The starting design is an 88-residue minibinder that lays its second helix and third strand against a STAS domain-containing protein from Mycobacterium.

Target: MHAVDSPDQRRPRYRYVVNCDGAQMFVYARSLATVVRMDGGIDASNAGQIAAEIRRFTRARTPLIIDLTHLDFLGIEGFQQLLALNHQHQAAGLYCRIVSGAALHPLIRVVKDHGLPLVRNVAEALQLIEDALATRRQAPGLVR

Starting binder: SDEEKVKKIFEEAIEKTKDEEVKEDIRRSLNYILRRYKELGGELYIIGVTPLPNGVSKLTLKVLDKDGNPLAKFSSIFSDVTIEYKSN

Predicted starting complex, target first:
């Protein structure tokens, strides 16, 4: 009972660390989204495992932020998984944002119409999600 | 192992581009590939180069263990240069 609602959880850096054979996945919560940070590299040997782990958060039906800031390498197989994950999230009516990093550059340089919802950092991703949610729920207060 | 051939391909791609960000991207990819295949304990092999439209080349590499079992595959994109590689 107590482990779920620990008072120290207000500032955890990572709730989960998943080793994905050449990559590490760090997962933490924010008030509006789950953030998944990827370190190391994503190649054909681990792209499927990584995508499967990320898809657990689609089942949780929360907004998703994938942080690639620290990723060293992204192969075509990993890129295809990002495209699929984004499509799945959008189809479920959930917000998804991807923090761009250097590993993504060679791929988006070639695939101009990739459709990924890129942002510069996690703070920008959170702000966009917050703005979208606030717009849906609030009437203009200045009308009256 | 094709390590020295892979290094030459990446170094030639770096020399052919004038964009410093692209050079750094190529260096980062090479460093990862060289580190990763050694971590896996295998040998690095060039599978092929696929020319794509608009001066793009795709380099496909594999890492095999000593018994020939696949350990990893890398697909690298070179957007500023066309890479030629003759299969031996």
């Amino acid at each position: 009972m107590h482990a779920v609602d620990s008072p120290d959880q207000r500032r955890p850096r990572y709730r989960y660390v998943v080793n994905c054979d050449g990559a590490q996945m760090f997962v933490y919560a924010r008030s509006l989204a789950t953030v998944v940070r990827m370190d190391g590299g994503i190649d054909a040997s681990n792209a499927g495992q990584i995508a499967a782990e990320i898809r657990r958060f689609t089942r949780a039906r929360t907004p998703l932020i994938i942080d690639l800031t620290h990723l060293d390498f992204l192969g075509i197989e990993g890129f295809q998984q990002l495209l699929a994950l984004n499509h799945q999230h959008q189809a479920a009516g959930l917000y998804c944002r991807i923090v761009s990093g250097a590993a993504l550059h060679p791929l988006i340089r070639v695939v101009k119409d990739h459709g990924l919802p890129l942002v510069r950092n996690v703070a920008e991703a959170l702000q966009l999600i917050e703005d979208a949610l606030a717009t849906r729920r609030q009437a203009p207060g200045l009308v009256r | 192992s094709d390590e020295e051939k892979v290094k030459k391909i990446f170094e030639e791609a770096i020399e052919k581009t004038k964009d410093e960000e692209v050079k750094e991207d190529i260096r980062r990819s090479l460093n990862y590939i060289l580190r990763r295949y050694k971590e896996l304990g295998g040998e690095l092999y060039i599978i092929g180069v696929t020319p794509l439209p608009n001066g793009v080349s795709k380099l496909t590499l594999k890492v095999l263990d000593k018994d020939g079992n696949p350990l990893a595959k890398f697909s690298s994109i070179f957007s500023d240069v066309t890479i030629e590689y003759k299969s031996n």

Helix 2 covers target F73, with acidic loop residues of the target at one end and its P106 and R109 at the other. Strand 3 runs from target A44 toward I76 and V110. All structures and binding outcomes here are computational estimates, and none has been measured. Each round mutates the best binder so far, called the parent.

Round 1 tries Y32->W/K73->W. On helix 2, Y32 touches target G41 and F73 and hydrogen-bonds to D43; on strand 3, K73 pairs with the backbone of target A44 and forms a salt bridge to E77. Computed binding is about level, and the parent stays. W32 spreads onto target G40 and D72, while W73 keeps the backbone bond. Added packing may offset the lost polar links to target D43 and E77.

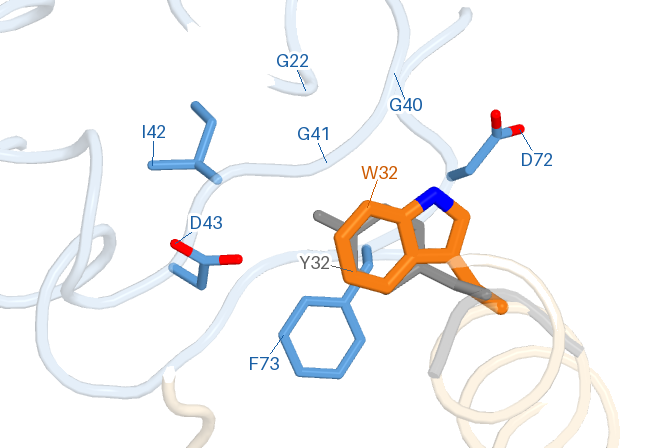
Y32->W near target G41, D43 and F73, with the old side chain gray, the new one orange and target residues blue. In every panel, a dashed line is a polar contact in that particular model; only those that persist from model to model count as bonds in the text.

Round 2 makes V22->E/S76->Q. V22, on helix 2, rests against target R109, and S76, on strand 3, grazes target F73. The pair is computed to be favorable and becomes the parent. Both new residues keep those contacts, while binder R36 gains a hydrogen bond to target S45 and binder I77 leaves target I76. These shifts do not clearly explain the gain.

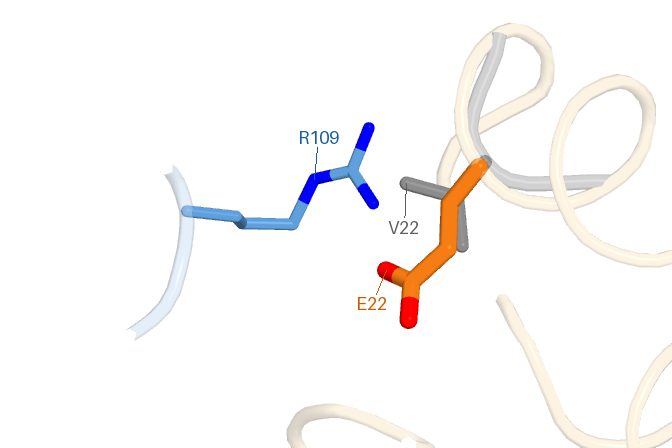
V22->E beside target R109.

Round 3 tests E22->K/T82->I, reversing the charge next to target R109 and replacing a loop residue with no lasting target contact. Computed binding hardly moves, so neither is kept. K22 still lies against target R109, suggesting that charge matters little here in this parent.

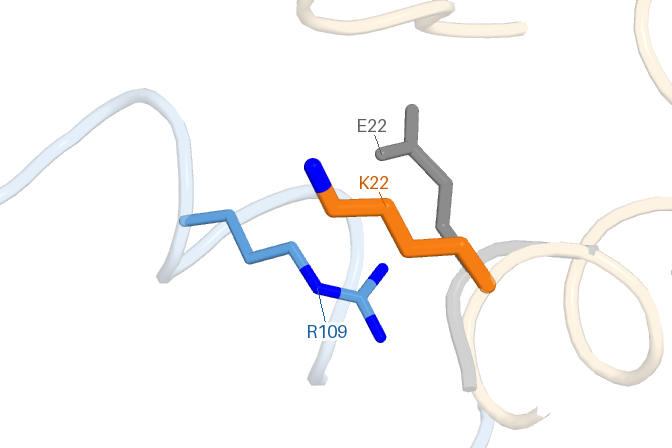
E22->K beside target R109.

Round 4 brings I9->L/E22->I. I9 sits in helix 1, off the interface, and E22 touches target R109. The computed result is neutral, leaving the parent in place. I22 makes the same contact, which apparently accepts quite different side chains.

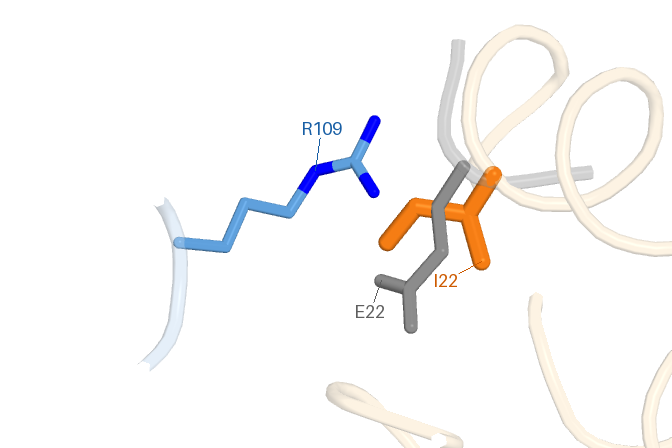
E22->I next to target R109.

In round 5, E21->R/K73->Q alters a helix 2 residue hydrogen-bonded to target H105 and the lysine that meets target A44 and E77. Computed binding goes down. R21 only brushes target H105 and R109, and Q73 retains just its backbone bond. Either loss could be responsible, although the tolerance of W73 makes position 21 the likelier cause.

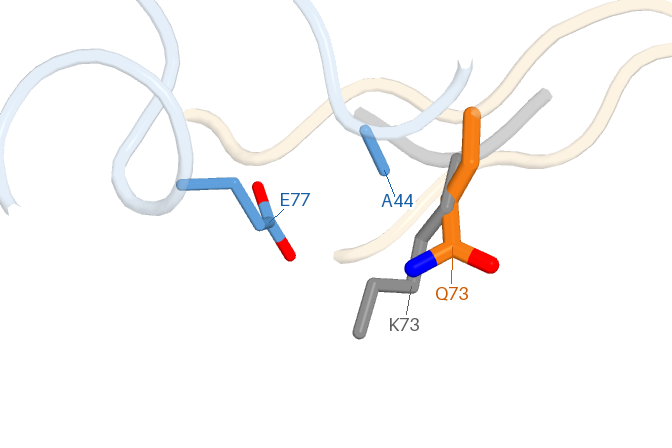
K73->Q with target A44 and E77.

Round 6 introduces S29->M/G41->N. S29 faces target F73 from helix 2, while binder G41 lies in a loop outside the interface. Computed binding goes up, and both mutations carry forward. M29 reaches target P106 as well as F73. Binder S75 gains hydrogen bonds to target I76 and E77, and Q76 to the backbone of target L74, though R36 lets go of target D43 and S45. Methionine plausibly fills a hydrophobic gap that serine cannot span, but its effect is not separated from that of N41.

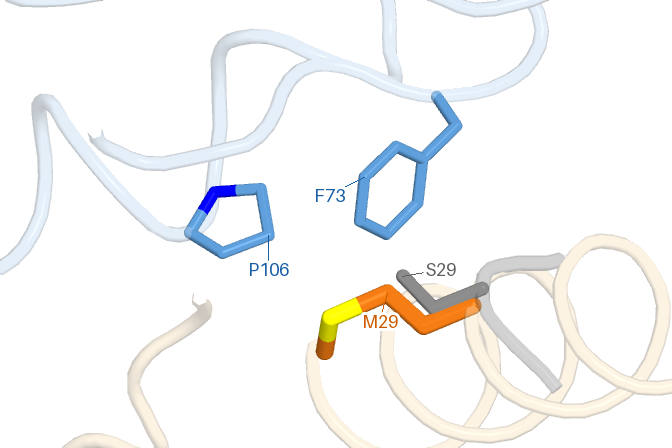
S29->M with target F73 and P106.

Round 7 tries D25->S/K73->E. On helix 2, D25 touches target P106 and forms a salt bridge with R109; K73 now contacts only target A44. Computed binding is essentially unchanged, and the parent stands. S25 gives up the aspartate's contacts, whereas E73 preserves the lysine's. A salt bridge from binder R28 to target D72 and new contacts from Y32 to target G40 and G41 may compensate.

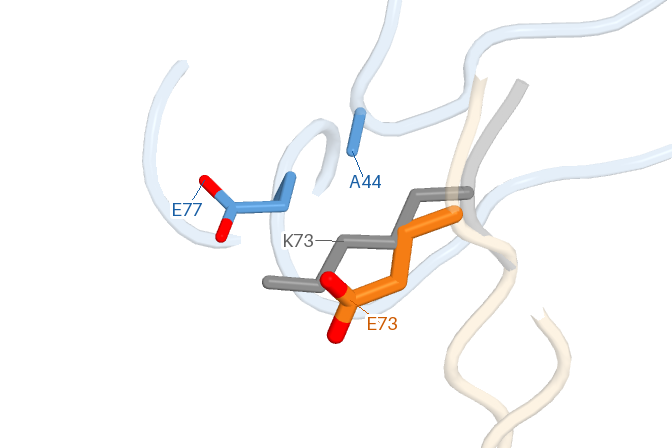
K73->E near target A44 and E77.

Round 8 combines E22->K/M29->Q. In this parent E22 forms a salt bridge with target R109, and M29 spans target F73 and P106. The combination is computed to be unfavorable. Q29 no longer reaches target P106, K22 sets a positive charge beside target R109, and strand 3 loses contacts with target L74 and L107. Since K22 is tolerated in round 3, losing methionine seems the larger cost, although repulsion may now contribute.

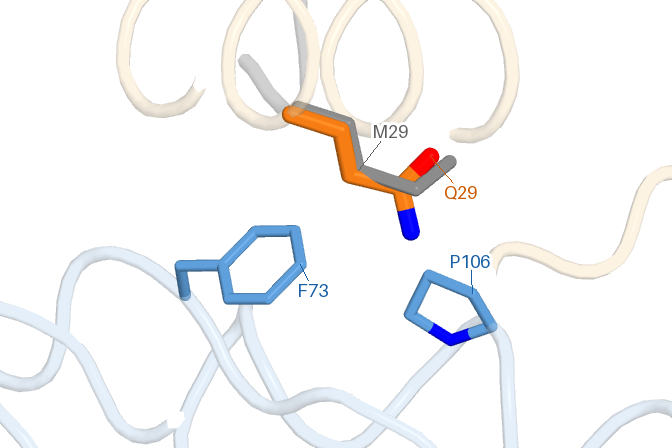
M29->Q with target F73 and P106.

Round 9 changes strand 3 with S75->E/Q76->H. S75 sits against target I76, bonding to its backbone and to E77, while Q76 bonds to the backbone of target L74. Computed binding goes down. Those hydrogen bonds disappear, H76 settles against target P106, and E75 lies close to the acidic target E77. Charge repulsion and a loosened strand pairing are both plausible causes.

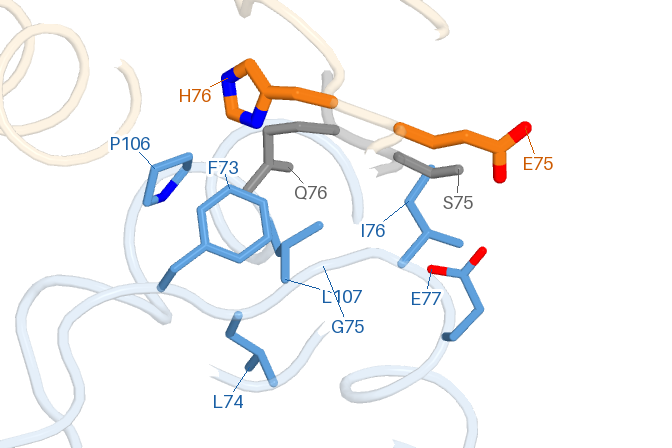
S75->E/Q76->H among target L74, I76, E77 and P106.

Round 10 makes R28->Y/Q76->A. R28 leans from helix 2 onto target A102, and Q76 supplies the hydrogen bond to target L74. The pair is computed to be strongly unfavorable. No reliable bound arrangement emerges, so new contacts cannot be read. Alanine cannot make the side-chain bond and tyrosine may fit poorly, but their shares are unknown.

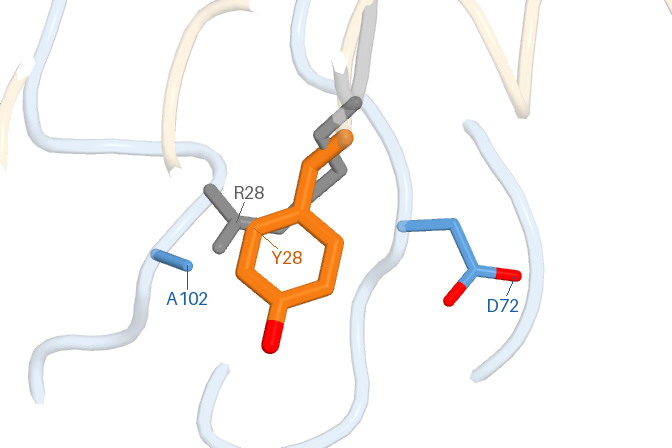
R28->Y near target D72 and A102.

Round 11 tests Y32->M/R36->M on helix 2. Y32 lies over target G41 and F73, and R36 holds target D21 through a salt bridge and a bond to its backbone. Computed binding goes down sharply, and the binder cannot be placed with confidence. Methionine offers neither a flat ring nor a positive charge, and either absence could matter against these acidic, glycine-containing loops.

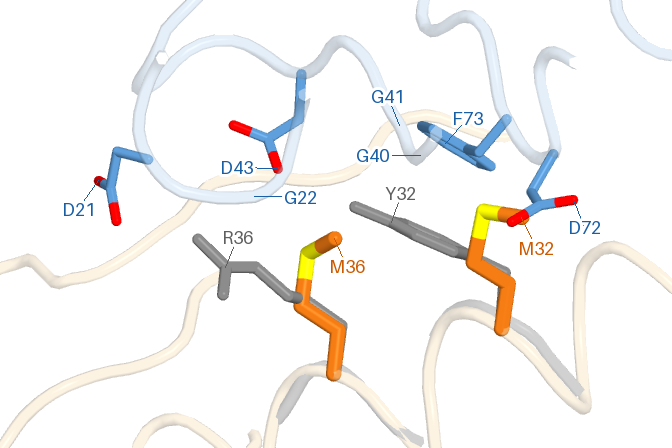
Y32->M/R36->M laid onto the parent's pose, near target D21, G41, D43 and F73.

In round 12, R36->W/L71->A replaces the arginine paired with target D21 and a strand 3 leucine that skims target S45. This is computed to be highly unfavorable, with no trustworthy model of the complex. Loss of R36 is shared with round 11, pointing to its charge pairing, though neither round isolates it.

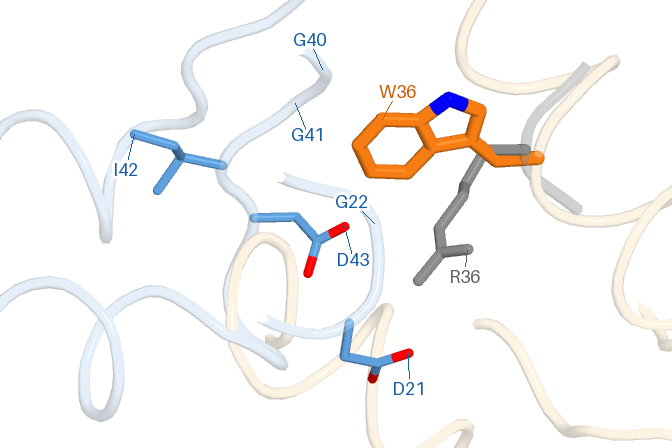
R36->W superimposed on the parent's pose, near target D21 and D43.

Round 13 brings Y32->D/I33->W. Both helix 2 residues touch target F73, and Y32 also meets target G41. Computed binding falls steeply, leaving the binder's placement uncertain. Aspartate may be repelled by target D43 and D72, and tryptophan may be too bulky for the space beside target F73.

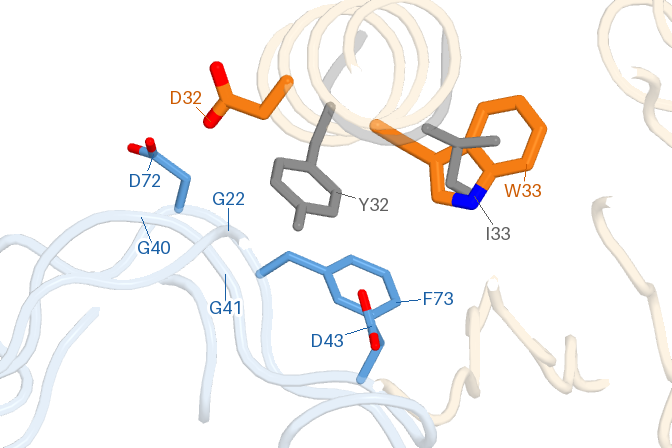
Y32->D/I33->W laid onto the parent's pose, with target D43, D72 and F73.

Round 14 tries L61->V/S75->T. L61, on strand 2, has no persistent target contact, while S75 engages target I76 and E77. Computed binding goes up, making this the new parent. T75 keeps the serine's contacts; binder Y32 gains target D72, and R36 loses its bond to the backbone of target D21. Threonine retains a hydroxyl and, like valine, favors strands, so a steadier sheet is a possible explanation involving either mutation.

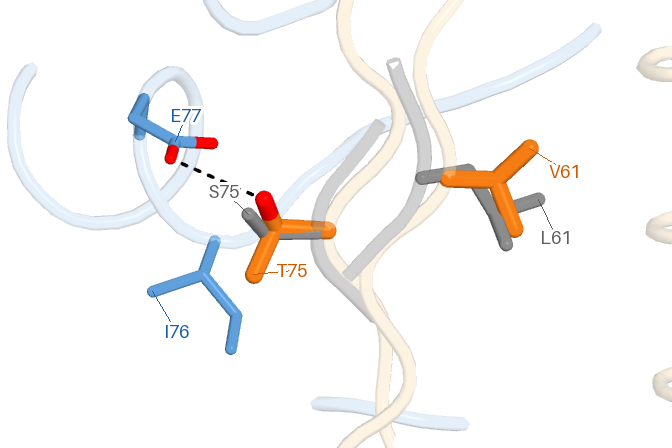
S75->T/L61->V with target I76 and E77.

Round 15 makes E43->D/S79->K. E43, on strand 1, is off the interface, and loop residue S79 lightly touches target R109 and V110. Computed binding holds steady, and neither mutation is retained. K79 merely grazes target R109 and binder D43 stays out of contact, so both positions appear peripheral.

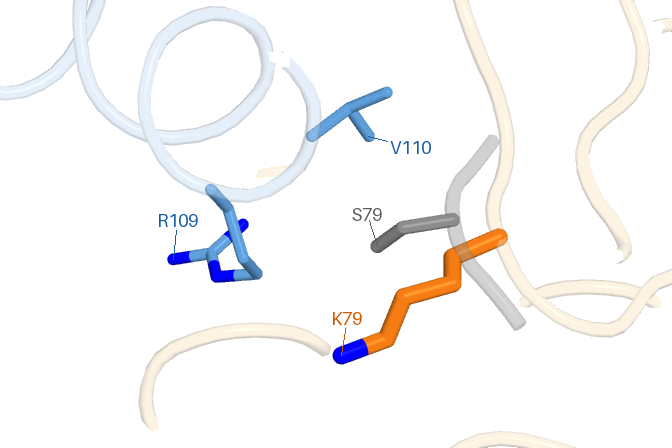
S79->K near target R109 and V110.

Round 16 tests D25->P/A72->R. D25 meets target P106 and R109, while A72, on strand 3, just reaches target D43 and S45. The pair is computed to be strongly unfavorable. R72 forms salt bridges with target D21 and D43, but P25 loses the bridge to target R109 and touches A102, which binder R28 leaves. Because losing that bridge is tolerated in round 7, proline distorting the helix is a likelier cause, though R72 may also contribute. New salt bridges do not guarantee a predicted gain.

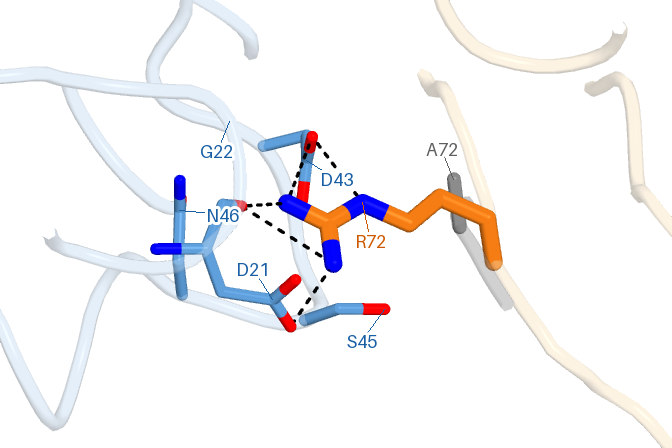
A72->R among target D21, D43 and S45.

The best design is the parent from round 14, carrying V22->E/S29->M/G41->N/L61->V/S75->T/Q76 in place of S76. Its computed binding is far better than that of the start.

Final binder: SDEEKVKKIFEEAIEKTKDEEEKEDIRRMLNYILRRYKELNGELYIIGVTPLPNGVSKLTVKVLDKDGNPLAKFTQIFSDVTIEYKSN

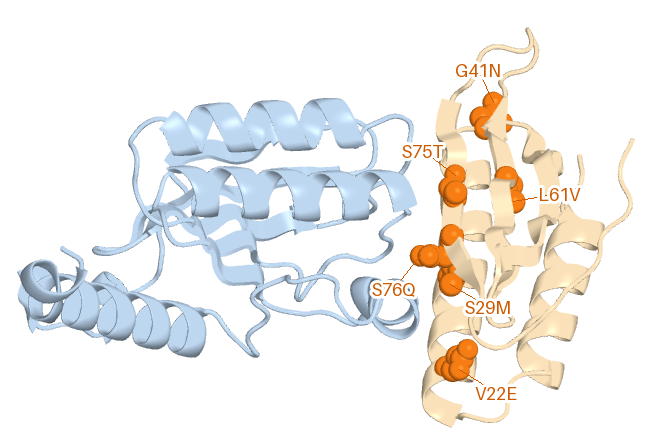
The whole final complex, with the target pale blue, the binder pale orange and side chains that differ from the start as orange spheres.

For this target, the predictions favor hydrophobic cover over its F73 and P106: a long nonpolar side chain at binder position 29, supported by Y32, I33 and F74. Binder V56 and I77 extend that cover to target V110. They also favor a strand that pairs with the backbone of target A44 and I76, with a small hydroxyl side chain at binder position 75 for target E77 and glutamine at 76 for target L74. Around this core, binder R36, R35 and D25 complement target D21, D72 and R109, respectively, while binder positions 22 and 73 accept some variety.

The predictions disfavor acidic residues at binder positions 32 and 75, proline within helix 2, bulky rings at 28 and 33, and removal of R36. Each of these warnings comes from a paired mutation, so the blame placed on any single residue remains an inference.